Swapping residues in a nanobody against archaeal Rpo11

The target was the archaeal DNA-directed RNA polymerase subunit Rpo11.

Target sequence: MSREGKTLRLGLKNHSTTIIEPLIQELNQNEDVEYCRYIVDHPDLDDPYLEVRVRNGTPEEALKKASAAVGEYFSSISE

Starting nanobody, numbered sequentially along the chain: ELQLVESGGGLVQAGGSLTVSCAASGRIFLILFMGWSRQAPGKERELVAGIAANGKINYADTVKGRFTISRDNAKNTLYLQMNSLKPEDTAMYYCAALAILESGTLGEYWGQGTQVTVSG

All structures, and all verdicts on whether a swap strengthened, weakened or maintained binding, were computed rather than measured.

K56R/N58Y, in the nanobody's CDR2, performed about the same in silico as the starting design, which served as the reference. Arginine kept lysine's salt bridge to target E72 and its packing against A68, as expected of another long, positive side chain. The tyrosine rested against target S75, but brought no evident net benefit.

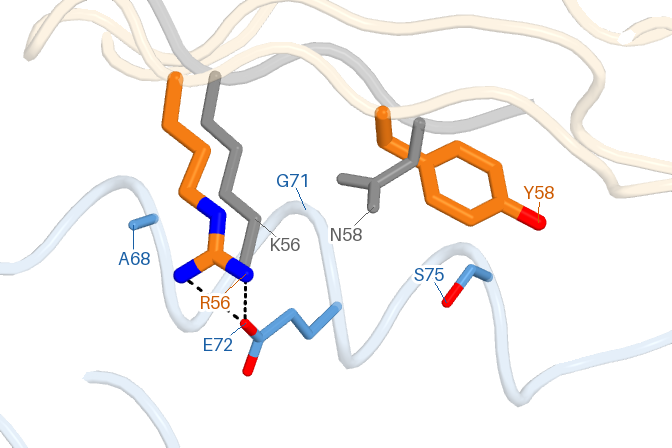
K56R/N58Y beside target A68, G71, E72 and S75, with old side chains gray, new ones orange and target residues blue. Throughout, dashed lines are the polar contacts of just the one model drawn; some don't hold up in repeat predictions, and the text doesn't count them.

G107W, in CDR3, was predicted to destabilize the complex. Tryptophan lay against target loop residues K13 and N14, which glycine had only grazed. Its nanobody neighbors L106 and E108 formed backbone hydrogen bonds with that loop in the reference, so a bulky residue between them may have strained the pairing.

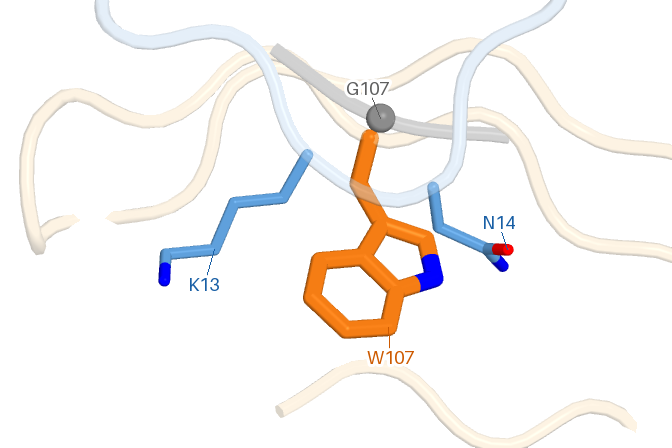
G107W with target K13 and N14.

The CDR3 pair E102L/Y109W had a neutral predicted effect. Position 102 made no lasting contact as either glutamate or leucine, and tryptophan lost only the tyrosine's marginal contact with target N14.

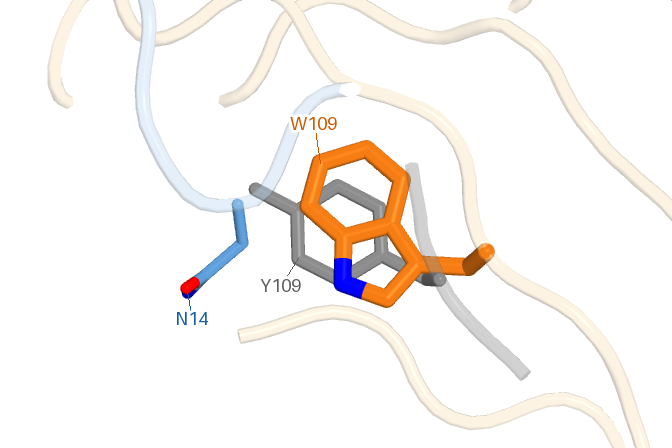
Y109W with target N14.

E102F also left the modelled interface about as good as before. The ring found no stable partner on the target, so the added hydrophobic surface apparently had nothing to cover.

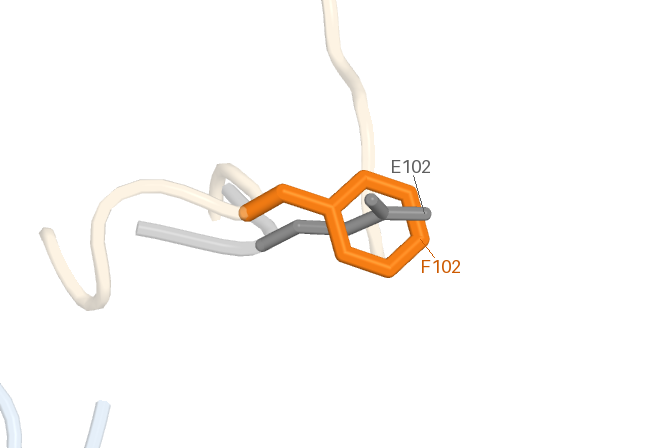
E102F, with no target residue near enough to draw.

With F29H, in CDR1, predicted binding hardly changed. Histidine kept phenylalanine's contacts with target M1 and E60 and added a hydrogen bond to E60, which nanobody L30 now touched too. The new bond may simply have offset the cost of partly burying a more polar ring.

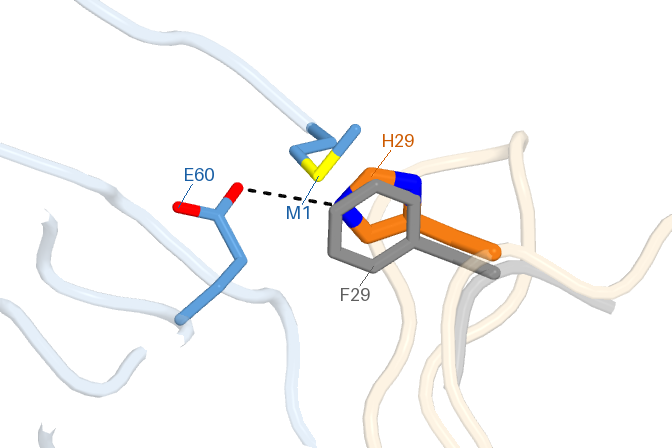
F29H with target M1 and E60.

L32P/K56R, spanning CDR1 and CDR2, underperformed in silico. No reliable binding geometry emerged, so the new contacts could not be read. L32 had sat against L63 and S67 on a target helix. Since K56R had been tolerated earlier, proline was the likelier cause: it removes leucine's reach and restricts the loop's backbone.

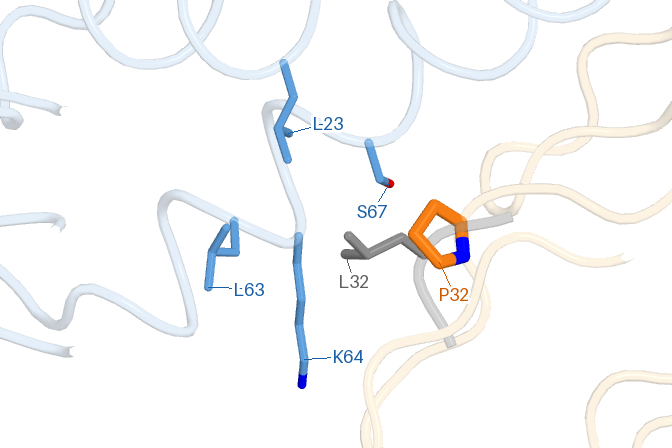
L32P with target L23, L63, K64 and S67.

N54D/S103P, in CDR2 and CDR3, made little predicted difference. Position 54 stayed at the fringe of the target helix, with aspartate just brushing A68. Proline preserved the backbone hydrogen bond to target M1, presumably through its carbonyl, which needs no particular side chain.

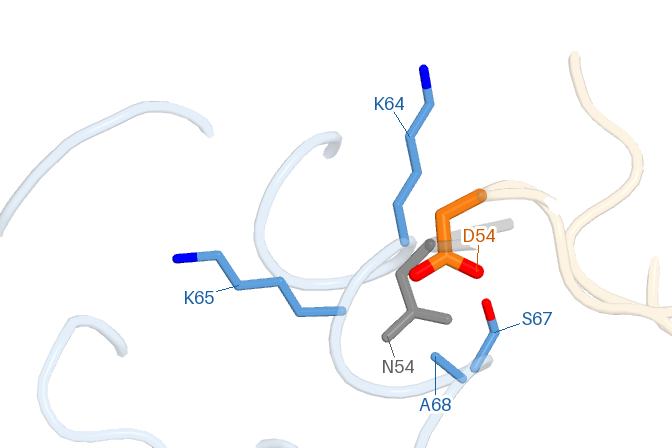
N54D with target K64, K65, S67 and A68.

For L30F/A53S, in CDR1 and CDR2, the predicted effect was negative. Phenylalanine still leaned on target K64, but serine lost alanine's packing there while hydrogen bonding to target S67. Nanobody L32 also lost target L63, and nanobody K56 lost target A68. The fit along the helix seemed looser, though either swap could have been responsible.

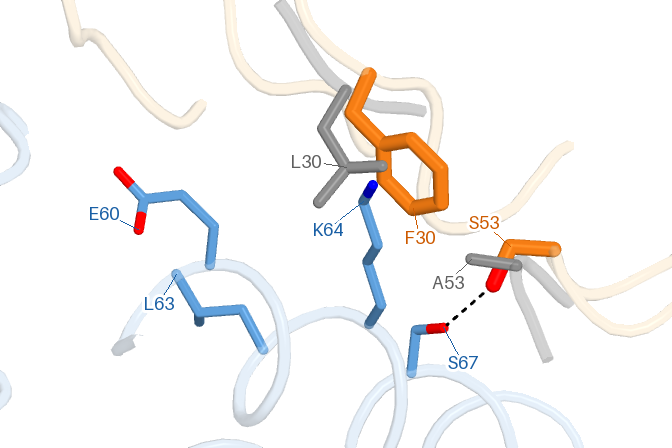
L30F/A53S with target E60, L63, K64 and S67.

L98F/T105I, both in CDR3, outperformed the starting design in silico and became the reference. Leucine had packed against target V70 alone, whereas phenylalanine reached I19, V70 and F74, a hydrophobic patch on the helices that plausibly suited a larger ring. Isoleucine kept threonine's contact with target K13 and added G11. This design alone could not divide the credit.

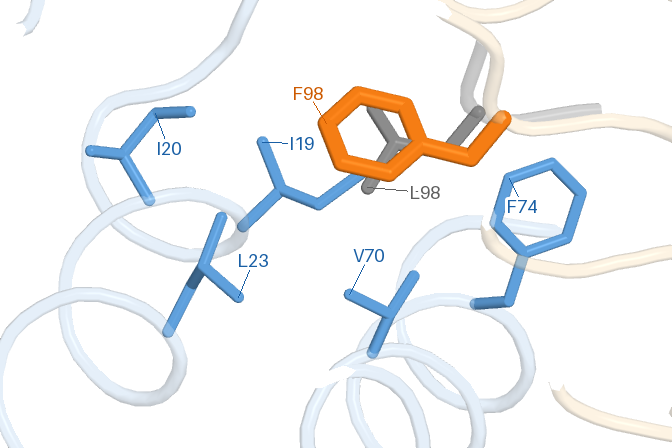
L98F with target I19, I20, L23, V70 and F74.

N54D/I105T came out level with the new reference computationally and was not adopted. Position 54 lost a backbone hydrogen bond to target S67, and threonine gave up the packing against target G11. Undoing T105I at no apparent cost pointed to F98 as the source of the previous gain, although N54D clouded the comparison.

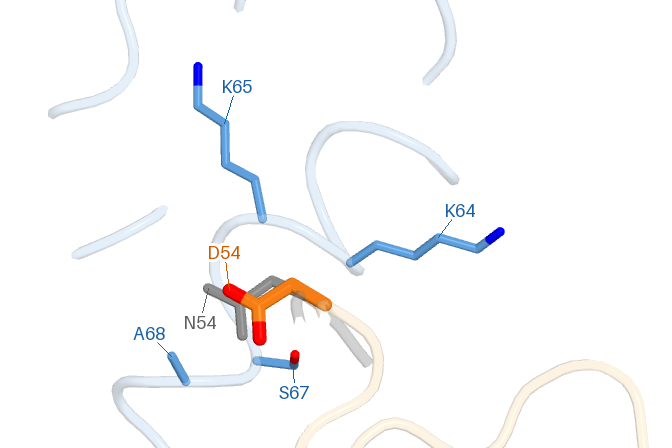
N54D with target K64, K65, S67 and A68.

With L106V, in CDR3, the modelled interface deteriorated. Both residues touched L10 and L12 on a target strand and made a backbone hydrogen bond with its G11. Valine is shorter, but the contacts did not explain the loss.

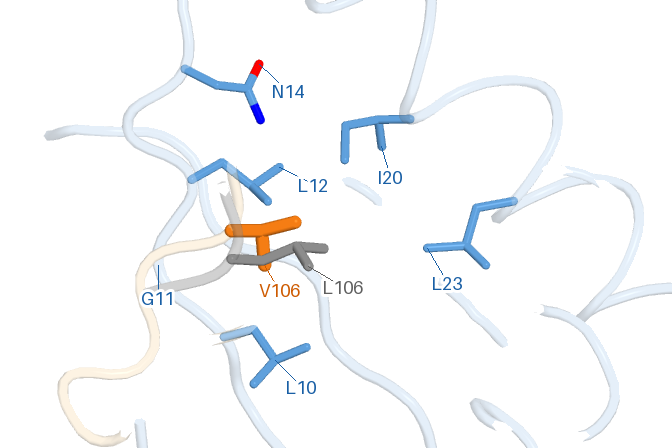
L106V with target L10, G11, L12, N14, I20 and L23.

L30I, in CDR1, was neutral in silico. Isoleucine added target E60 to the existing K64 contact, and nanobody E108 picked up target H15 and S16. Meanwhile nanobody A52 and A53 lost contacts with target S67, and F98 lost target V70. The gains and losses seemed to cancel, and leucine stayed.

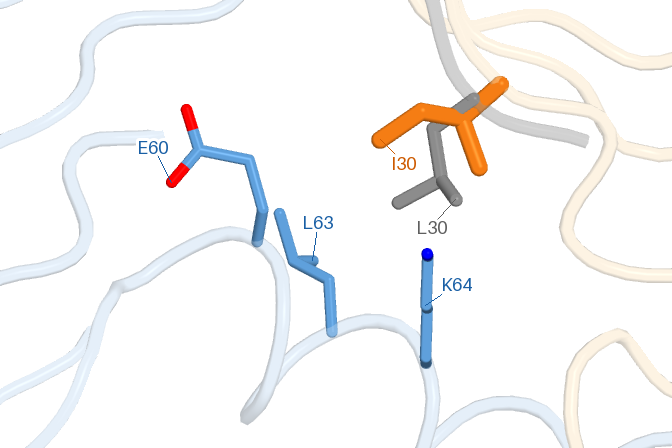
L30I with target E60, L63 and K64.

G104L, in CDR3, was predicted to stabilize the complex and was carried forward. Glycine had offered only a backbone hydrogen bond to target G11. Leucine kept it and laid a side chain across target M1, S2, L8 and L10. Covering this largely hydrophobic surface probably outweighed the contacts that nanobody F29 and S103 lost with target M1.

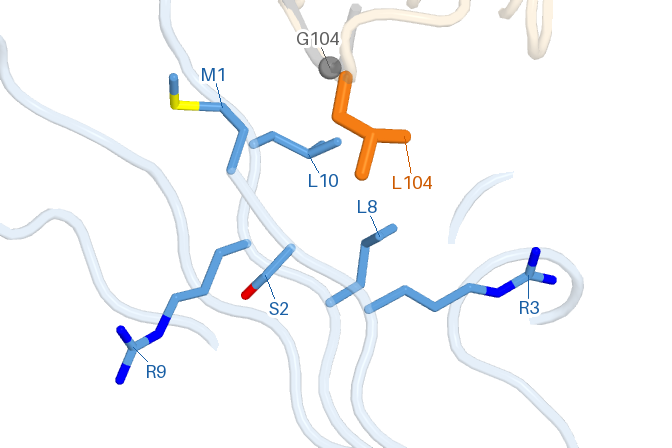
G104L with target M1, S2, R3, L8, R9 and L10.

F29Y had a positive predicted effect and joined the reference. Tyrosine retained the ring's packing against target E60 and added a hydrogen bond to it, while nanobody L106 gained contact with target L10. Histidine had bonded to E60 without benefit, so the bond alone was probably insufficient. Tyrosine's larger ring, or the presence of L104, may have made the difference.

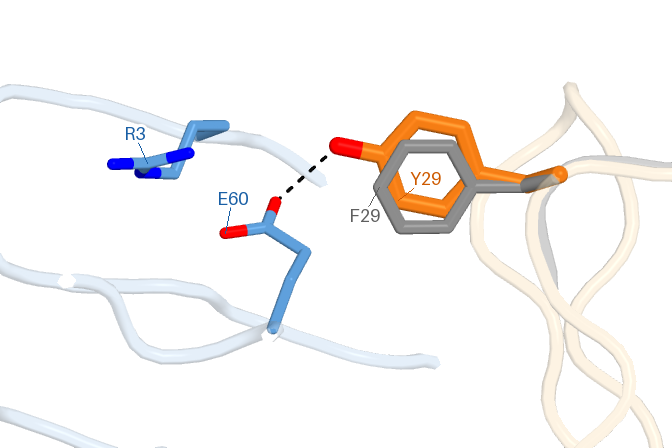
F29Y with target R3 and E60.

The CDR3 design I105M/G107Y underperformed in silico. Methionine added target L12 to its contacts, and tyrosine settled against target K13. However, nanobody L104 and L106 both lost target L10, and L106 lost its backbone hydrogen bond with K13. This echoed G107W and suggested that a large ring at 107 disturbed the pairing, though methionine could have contributed.

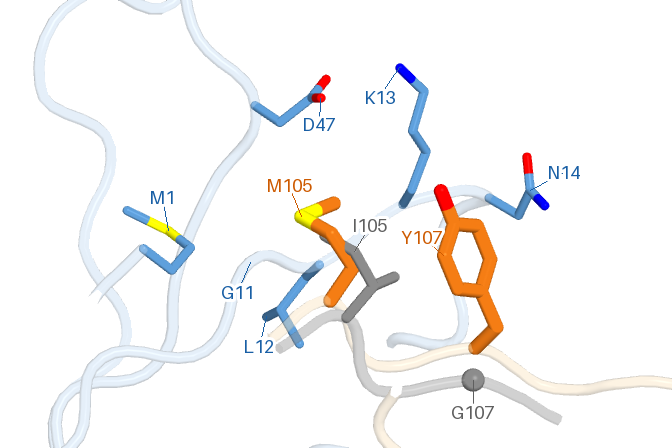
I105M/G107Y with target M1, G11, L12, K13, N14 and D47.

With Y29E/F98P, the modelled interface deteriorated sharply. Glutamate made no stable contact, perhaps because target E60 repelled it. Proline kept only target I19, leaving V70 and F74. The nanobody shifted on the target, its E108 losing target F74 and its Y109 losing target K13. Both swaps removed contacts, so neither could take all the blame.

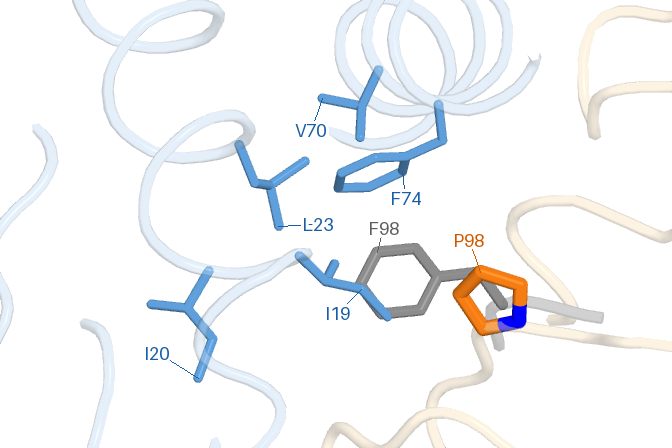
F98P with target I19, I20, L23, V70 and F74.

N58I/L106V, in CDR2 and CDR3, improved the modelled interface and became the reference. Isoleucine only skimmed target G71 and S75, where asparagine had made no lasting contact. Valine kept target L10 and the backbone bonds to G11 and K13, but lost L12. Nanobody E108 gained packing and a hydrogen bond with target Y73. Because L106V alone had been unfavorable in an earlier reference, the gain may have come from I58 or from valine's altered surroundings. The direct contacts did not settle it.

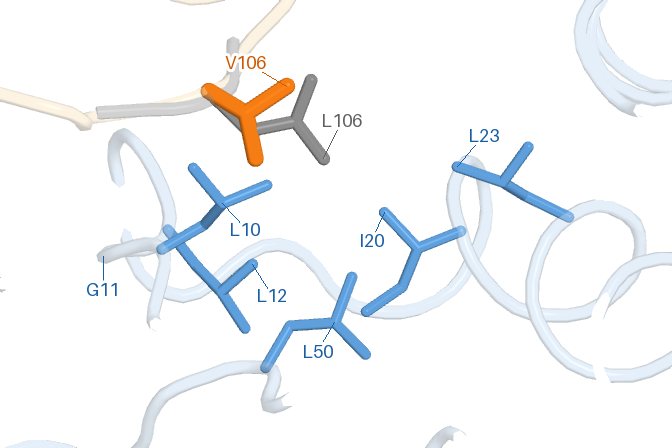
L106V with target L10, G11, L12, I20, L23 and L50.

F98L/V106L, which restored two starting residues, was predicted to destabilize the complex. L98 touched target I19 but no longer V70 or F74, and L106 traded target L10 for L12. Nanobody L104 also lost L10, and E108 lost hydrogen bonds to target K13 and Y73. The result fitted a preference for phenylalanine at 98 without isolating it.

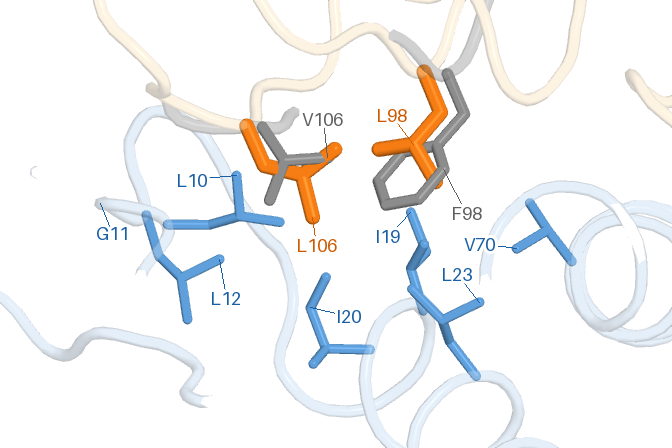
F98L/V106L with target L10, G11, L12, I19, I20, L23 and V70.

The best design overall was therefore F29Y/N58I/L98F/G104L/T105I/L106V. It far outperformed the starting nanobody in silico, and its interface was predicted with confidence.

Final sequence: ELQLVESGGGLVQAGGSLTVSCAASGRIYLILFMGWSRQAPGKERELVAGIAANGKIIYADTVKGRFTISRDNAKNTLYLQMNSLKPEDTAMYYCAAFAILESLIVGEYWGQGTQVTVSG

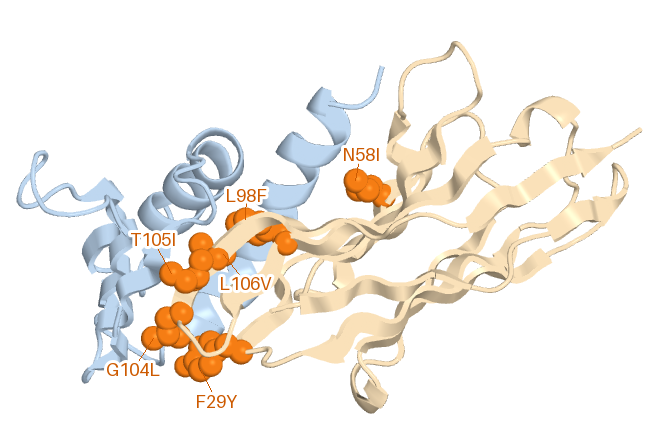
The final complex, with the target pale blue, the nanobody pale orange and side chains that differ from the start as orange spheres.

The predictions favored a binder that paired its CDR3 backbone with target G11 and K13, through positions 104, 106 and 108, and covered the hydrophobic surfaces nearby. That meant leucine at 104 over target M1, L8 and L10, and probably phenylalanine at 98 against target I19, V70 and F74. Position 106 carried an aliphatic side chain whose preferred size seemed to depend on context. Along the target helix, tyrosine was favored at binder position 29, opposite E60. The binder's hydrophobic L30, L32, F33 and L47 and its small A52 and A53 covered the stretch from target L63 to S75.

The predictions disfavored large aromatics in place of the binder's G107. They also went against paired swaps containing proline at 32 or 98, glutamate at 29, or L30F with A53S, while hydrophobic residues at 102 gained nothing. Added bulk appeared to pay where it met hydrophobic target surface and left the backbone pairing with G11 and K13 intact.